Researcher: What makes this site a hard one for a small binder?

Modeller: It mixes two chemistries. The target, a pyridoxamine 5'-phosphate oxidase N-terminal domain-containing protein from an unclassified Acidobacteriota, offers a greasy surface of Trp, Pro, Phe and Met, which rewards buried nonpolar side chains. Around it lie Lys, Arg and exposed backbone, which reward charge and hydrogen bonds. A binder has to satisfy both. Nobody has measured binding here: the structures and effects we discuss are all a prediction model's output.

Researcher: Here are the two chains.
Target sequence: MSDLEDASYTDMPKEKQRAKKPQASRPHMPGYGIDEDRKGLLRWAWAVDLLSKTRNYFFTTVRSDGRPHVMPVWGVWMGDRFYFGTGRKSVKARNLAVNANCVLCPGGADKAVILEGTAAKVTDKSILKKFAAAYLKKYKFDITTMNEPVYSIRPRVVYGQIEKSYVKTATRWTF
Starting binder, 74 residues: SELNADMTFEEFEEWIEEMFGLLPELMGDEELYKEYLEEMYEKLKAGEVSVQSLFMAGKEFYKEHGMEEDFPYF

Folding the sequences together gives this model.
Amino acid sequence: MSDLEDASYTDMPKEKQRAKKPQASRPHMPGYGIDEDRKGLLRWAWAVDLLSKTRNYFFTTVRSDGRPHVMPVWGVWMGDRFYFGTGRKSVKARNLAVNANCVLCPGGADKAVILEGTAAKVTDKSILKKFAAAYLKKYKFDITTMNEPVYSIRPRVVYGQIEKSYVKTATRWTF
Amino acid sequence: SELNADMTFEEFEEWIEEMFGLLPELMGDEELYKEYLEEMYEKLKAGEVSVQSLFMAGKEFYKEHGMEEDFPYF
Repeated sequence: MSDLEDASYTDMPKEKQRAKKPQASRPHMPGYGIDEDRKGLLRWAWAVDLLSKTRNYFFTTVRSDGRPHVMPVWGVWMGDRFYFGTGRKSVKARNLAVNANCVLCPGGADKAVILEGTAAKVTDKSILKKFAAAYLKKYKFDITTMNEPVYSIRPRVVYGQIEKSYVKTATRWTF
Repeated sequence: SELNADMTFEEFEEWIEEMFGLLPELMGDEELYKEYLEEMYEKLKAGEVSVQSLFMAGKEFYKEHGMEEDFPYF
């Protein structure tokens, strides 16, 4: 699967082959003993693998009064961002209508990814078709039957860590 | 972990927890969660053995209890 996607990129125009890789660095957490050198930084592909393989995600939005809202979502990682569907009357959709800032975390604690980004409605029909196909493959669920909006989450900052080697592996990706 | 109509209630409860993960905590009511599980299990035993059919039944359960806006996976 990934080999076919890599081959697809090599056949594309140069501007598409220049898909932006995020910059990896150490998170700014003074006093936590995090290694200062680059040895042990997690690769972005490690984060993408976790974002792709996880079934359930914690999705955080901000209510109009500033209180957080967290809810599990199903979704898929495609290309350079995360995609999910939700009902237009959901709390998630209402919150996103006034504040596009959000956080997405795959479930689980031993290997953690924390994606901070902005959500936007997806209107491109080609992307919506690819999303529905990937969603059906992953969840055995035809999301097009819901006839509800689909959102993308564009990463701004992502954190990654492995619990047992936290000080060595703690990594921050900026986009 | 394959969904089928011959599952015991205990096996089905484990399947629900594995598939959805956080549903019990998000419903916030142990008695309501038990009612949900019993209703989903009745549908499973009646032959609704697909993820899509149980997902939609769960959504309808939320709607019937005035919780449609809180349905977690959508």

Modeller: That binder is the first baseline. In its modelled complex, binder helix 4 supplies Val51, Gln52, Phe55, Met56 and Lys59, facing target Trp74, Phe141 and Met146. The binder's C-terminal loop adds Glu69, in a salt bridge with target Arg94, then Pro72, Tyr73 and Phe74.

Researcher: Take G21P + Y73F. Gly21 is in a loop and just grazes target Asn56; Tyr73 lies against target Pro72, Val73 and Trp74. What does the pair do to the interaction?

Modeller: It is predicted to loosen it severely, so the baseline stays. Neither new side chain gets a reliable position, so the contacts can't say which mutation is responsible. Proline does stiffen a loop, which may matter at 21.

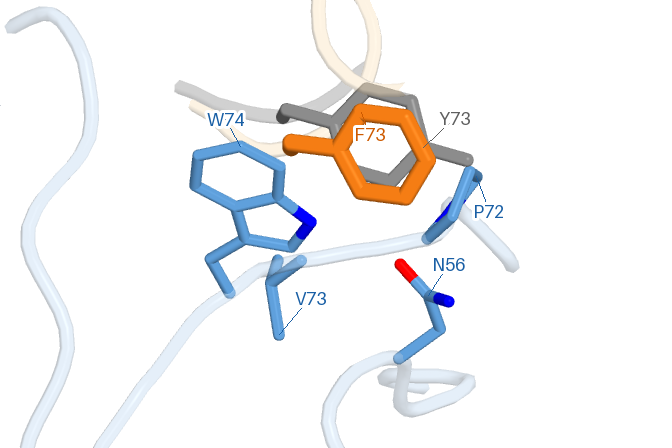
Y73F in the binder, near target Asn56, Pro72, Val73 and Trp74; the old side chain is gray, the new one orange and the target's residues blue. Each close-up shows one of several predicted models, with close polar atoms joined by dashes; a bond that most other predictions lack is treated as absent in the text.

Researcher: Would F20Y disrupt binding to the target? Phe20 is a loop residue resting on target Trp74.

Modeller: No, predicted binding looks undisturbed, and the baseline is kept. Tyr20 still rests on target Trp74. Both side chains are aromatic, which probably explains why the added hydroxyl makes little difference.

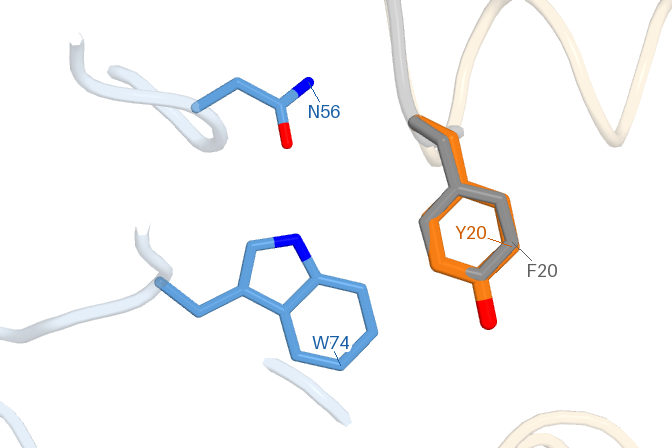
F20Y in the binder, near target Asn56 and Trp74.

Researcher: Does E64K weaken binding? It reverses a charge on helix 4.

Modeller: No, the computed binding is about the same, and the baseline is unchanged. Neither Glu64 nor Lys64 has a lasting contact with the target, so the charge swap probably has little to act on.

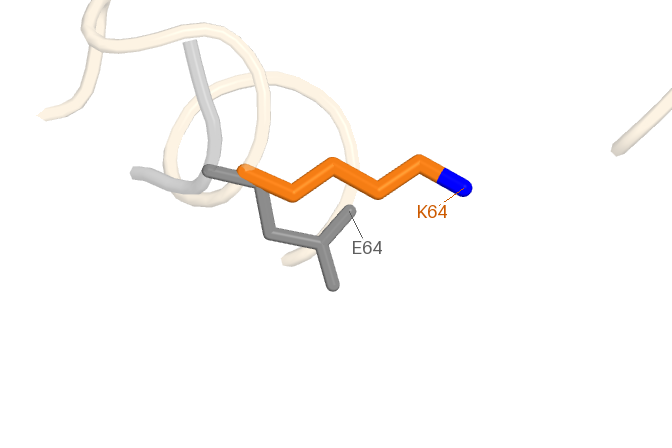
E64K in the binder, with no target residue close enough to be drawn.

Researcher: Does L26W + Y73A + F74T improve binding, or is it a liability? Leu26 touches target Pro72. Phe74 sits among target Gly85, Thr86, Gly87, Ile143, Met146 and Glu148, and its backbone hydrogen-bonds to Thr86.

Modeller: It's a predicted liability, and the baseline stands. None of the three new residues is placed with confidence. Two aromatic side chains are lost from the C-terminal loop, a likely cost on a greasy surface, but the three changes can't be separated.

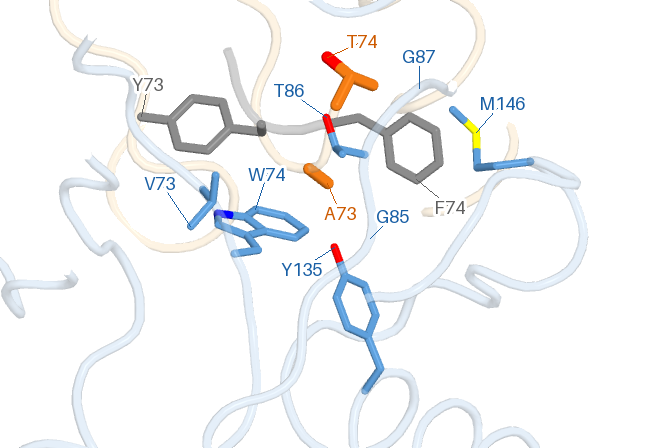
Y73A and F74T in the binder, near target Val73, Trp74, Gly85, Thr86, Gly87, Tyr135 and Met146.

Researcher: Characterise the binding outcome of F20T + K59R. Lys59, on helix 4, lies against target Met146.

Modeller: Badly impaired binding, by prediction; the baseline remains. The model can't settle either replacement. Thr20 lacks the ring that both Phe20 and Tyr20 could lay on target Trp74, which may contribute, though K59R could share the blame.

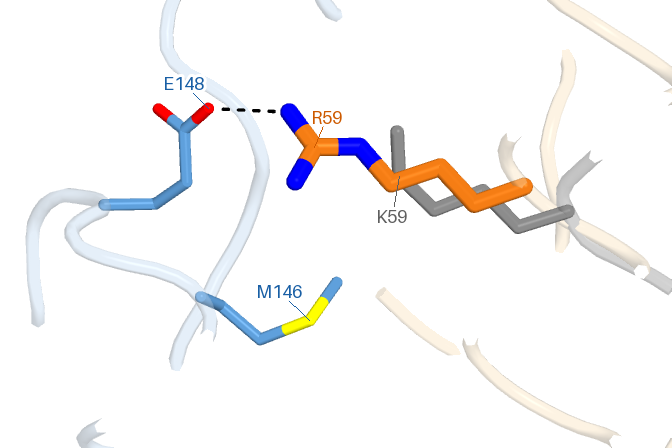
K59R in the binder, near target Met146 and Glu148.

Researcher: What does G58A + E69F do to the interaction? Gly58 has no steady contact, while Glu69 holds the salt bridge to target Arg94.

Modeller: It is expected to loosen the interaction greatly, so we keep the baseline. Phe69 has no charge with which to pair with target Arg94, a plausible part of the loss. Ala58 may matter too; this design doesn't separate them.

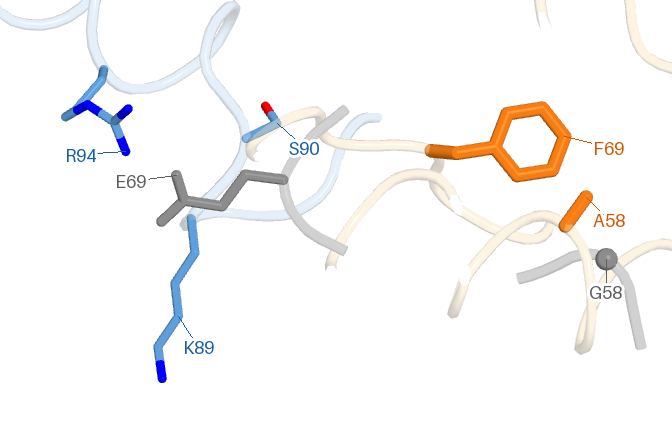
G58A and E69F laid onto the earlier design's pose, near target Lys89, Ser90 and Arg94.

Researcher: Would V51L disrupt binding? Val51 touches target Trp74 from helix 4.

Modeller: Yes, predicted binding is heavily disrupted, and the baseline holds its place. Leucine is just as nonpolar, so greasiness alone can't be the issue. Its larger size may fit poorly, but without a dependable position for Leu51 that stays a guess.

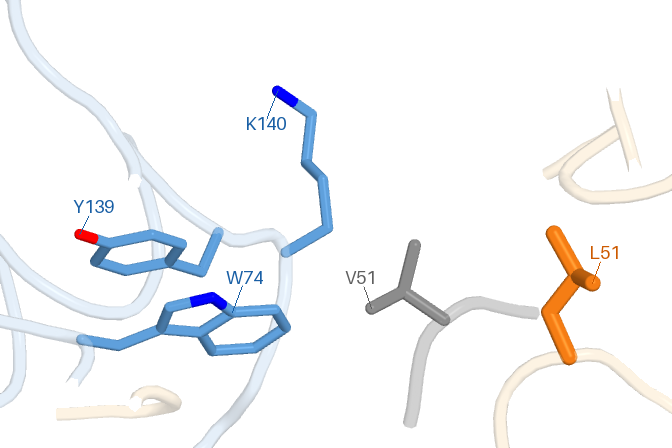
V51L laid onto the earlier design's pose, near target Trp74, Tyr139 and Lys140.

Researcher: Does Y73E weaken binding? It puts a negative charge where Tyr73 meets target Pro72, Val73 and Trp74.

Modeller: Yes, according to the model, and the baseline stays. The tyrosine's contacts are no longer reliably replaced. A charged side chain is probably a poor partner for that nonpolar trio.

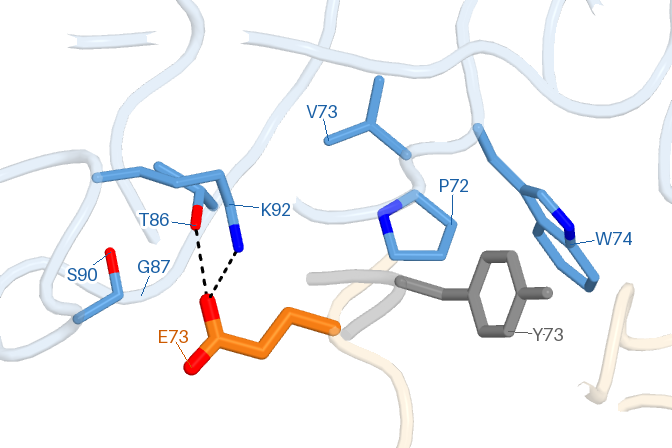
Y73E in the binder, near target Pro72, Val73, Trp74, Thr86, Gly87, Ser90 and Lys92.

Researcher: Y73T is uncharged. Does it improve binding, or is it a liability?

Modeller: Again a predicted liability, so the baseline is retained. Thr73 is small and has no ring, and the model finds no firm place for it. Removing the charge isn't enough; the missing aromatic bulk is the likelier problem.

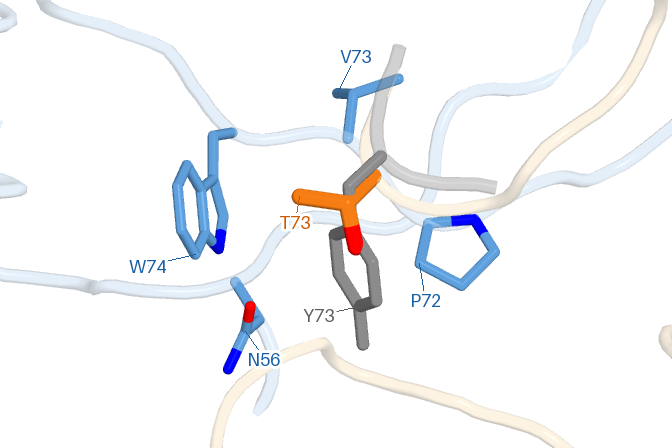
Y73T in the binder, near target Asn56, Pro72, Val73 and Trp74.

Researcher: Characterise the binding outcome of K59Y + Y73F.

Modeller: Improved binding, by prediction, and this design becomes the baseline. Tyr59 keeps the contact with target Met146. Phe73 keeps its ring against target Pro72 and Trp74, and its backbone now hydrogen-bonds with the backbone of both. Binder Phe74 also gains a backbone hydrogen bond to target Lys92. Some contacts go: binder Leu22 with target Pro72, and binder Pro72 with target Met71. The gain belongs to the pair, as neither mutation is tested alone.

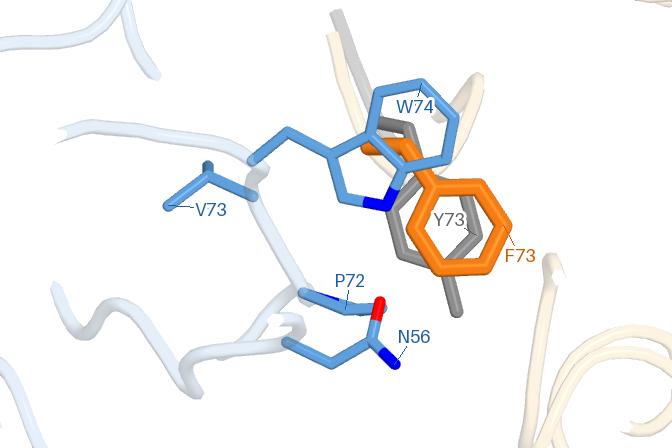
Y73F in the binder, near target Asn56, Pro72, Val73 and Trp74.

Researcher: What does F55L do to the interaction? Phe55 reaches target Trp74, Phe141 and Met146.

Modeller: It is predicted to loosen it drastically, and the baseline stays. Leucine is nonpolar but smaller and not aromatic, so it probably can't fill in for a ring that serves three target residues.

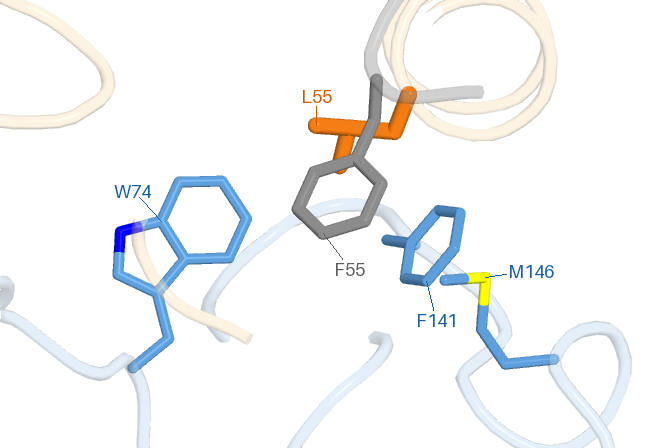
F55L in the binder, near target Trp74, Phe141 and Met146.

Researcher: Would E48A disrupt binding? Glu48 is in the loop before helix 4, without steady target contact.

Modeller: No, it enhances predicted binding, and the design is the new baseline. Ala48 doesn't touch the target either. Nearby, binder Val51 now contacts target Trp74, but that one contact hardly accounts for the improvement, whose cause remains unclear.

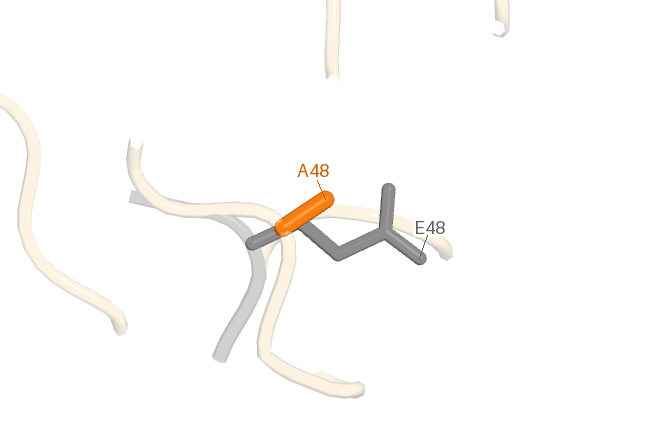
E48A in the binder, with no target residue close enough to be drawn.

Researcher: Does F12L weaken binding? Phe12 is on helix 1, away from the target.

Modeller: No, binding looks unaffected in the model, and the baseline doesn't change. One nonpolar residue replaces another, with no steady target contact either way.

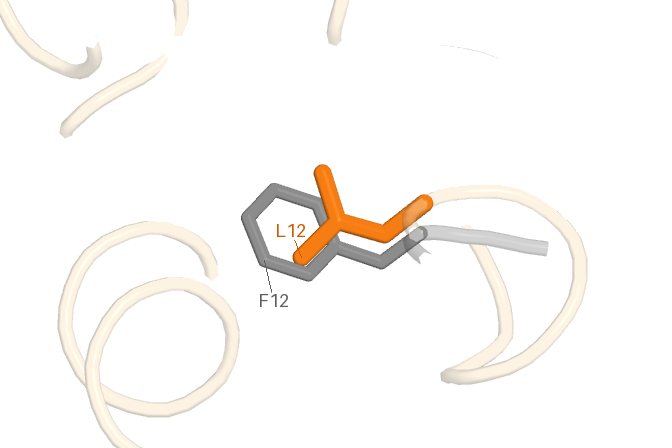
F12L in the binder, with no target residue close enough to be drawn.

Researcher: Does G21P, by itself this time, improve binding, or is it a liability?

Modeller: A serious liability, by prediction; the baseline is kept. Gly21 has no steady contact to lose, and Pro21 isn't confidently placed. Proline's rigidity may be awkward in this loop, but the contacts don't show it.

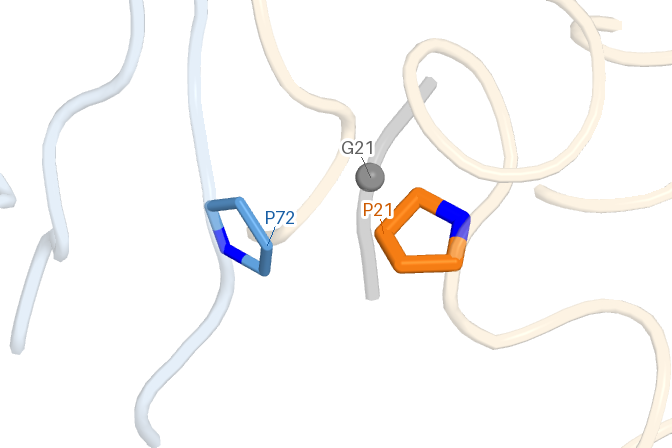
G21P laid onto the earlier design's pose, near target Pro72.

Researcher: Characterise the binding outcome of F12L + G21P + G58S.

Modeller: Improved binding, as modelled, and the design becomes the baseline. Pro21 now rests on target Asn56, while Leu12 and Ser58 have no steady target contact. One feature looks unhelpful: binder Glu68 comes near target Glu148, a like charge. F12L alone was neutral and G21P alone was harmful, so the benefit depends on the combination or on G58S, which is untested alone. The contacts don't decide.

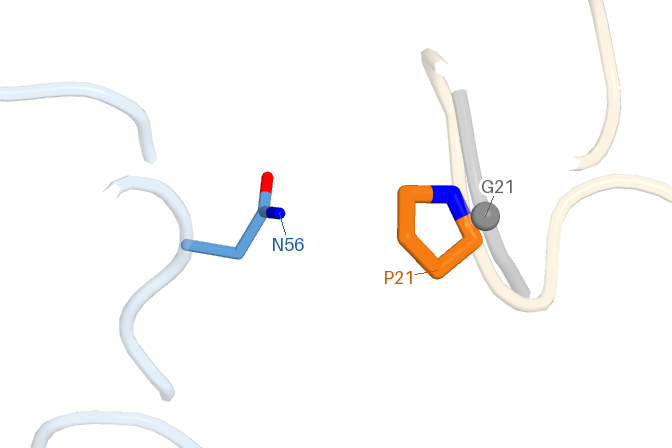
G21P in the binder, near target Asn56.

Researcher: What does F9E + L22G + Y41F do to the interaction? Leu22 touches target Phe58; Phe9 and Tyr41 have no steady contact.

Modeller: Nothing notable; the predicted interaction holds, and the baseline stays. Gly22 gives up the contact with target Phe58, while binder Pro72 gains one with target Pro72. That may offset the loss, though three mutations together can't prove it.

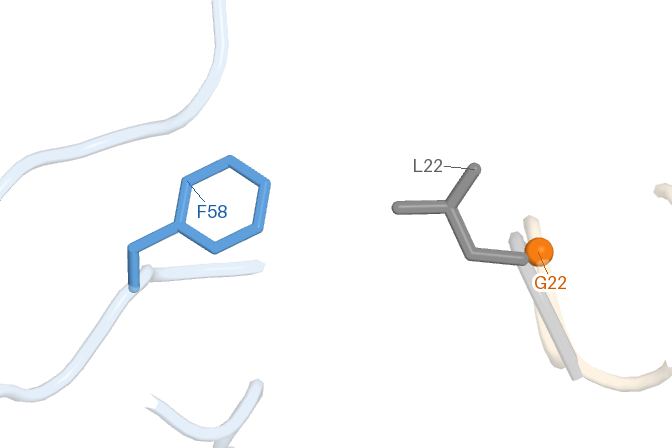
L22G in the binder, near target Phe58.

Researcher: So which design is the overall best?

Modeller: The baseline carrying F12L + G21P + E48A + G58S + K59Y + Y73F, predicted to be far better than the starting binder.
Best design: SELNADMTFEELEEWIEEMFPLLPELMGDEELYKEYLEEMYEKLKAGAVSVQSLFMASYEFYKEHGMEEDFPFF

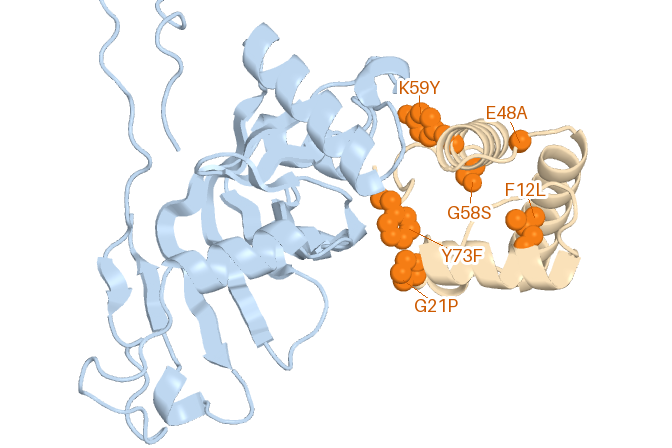
The whole complex, with the target pale blue, the binder pale orange, and the side chains that differ from the start as orange spheres.

Researcher: What does this target want from a binder?

Modeller: The predictions favor an aromatic side chain at binder position 73, against target Pro72 and Trp74: Tyr and Phe both serve, whereas Glu and Thr fail alone and Ala fails in company. Keep Phe55 for target Trp74, Phe141 and Met146, and keep Val51, since even leucine is costly. Position 20 accepts Phe or Tyr over target Trp74; Thr is doubtful, having been tried only with K59R.

At 59, Tyr suits target Met146 within a successful pair. Phe74, filling the site around target Thr86 and Met146, and Glu69, paired with target Arg94, are worth keeping, though their replacements were tested only in combinations. Gln52 was never varied, but its side chain hydrogen-bonds to target Thr145 and the backbone of Asp142, so it merits caution.

Avoid putting charge or small side chains at 73, or trimming the ring at 55. Treat G21P as dependent on its companions: harmful alone, acceptable alongside F12L + G58S. Positions without target contact aren't all silent either: E64K and F12L change little, yet E48A helps for reasons the contacts leave open.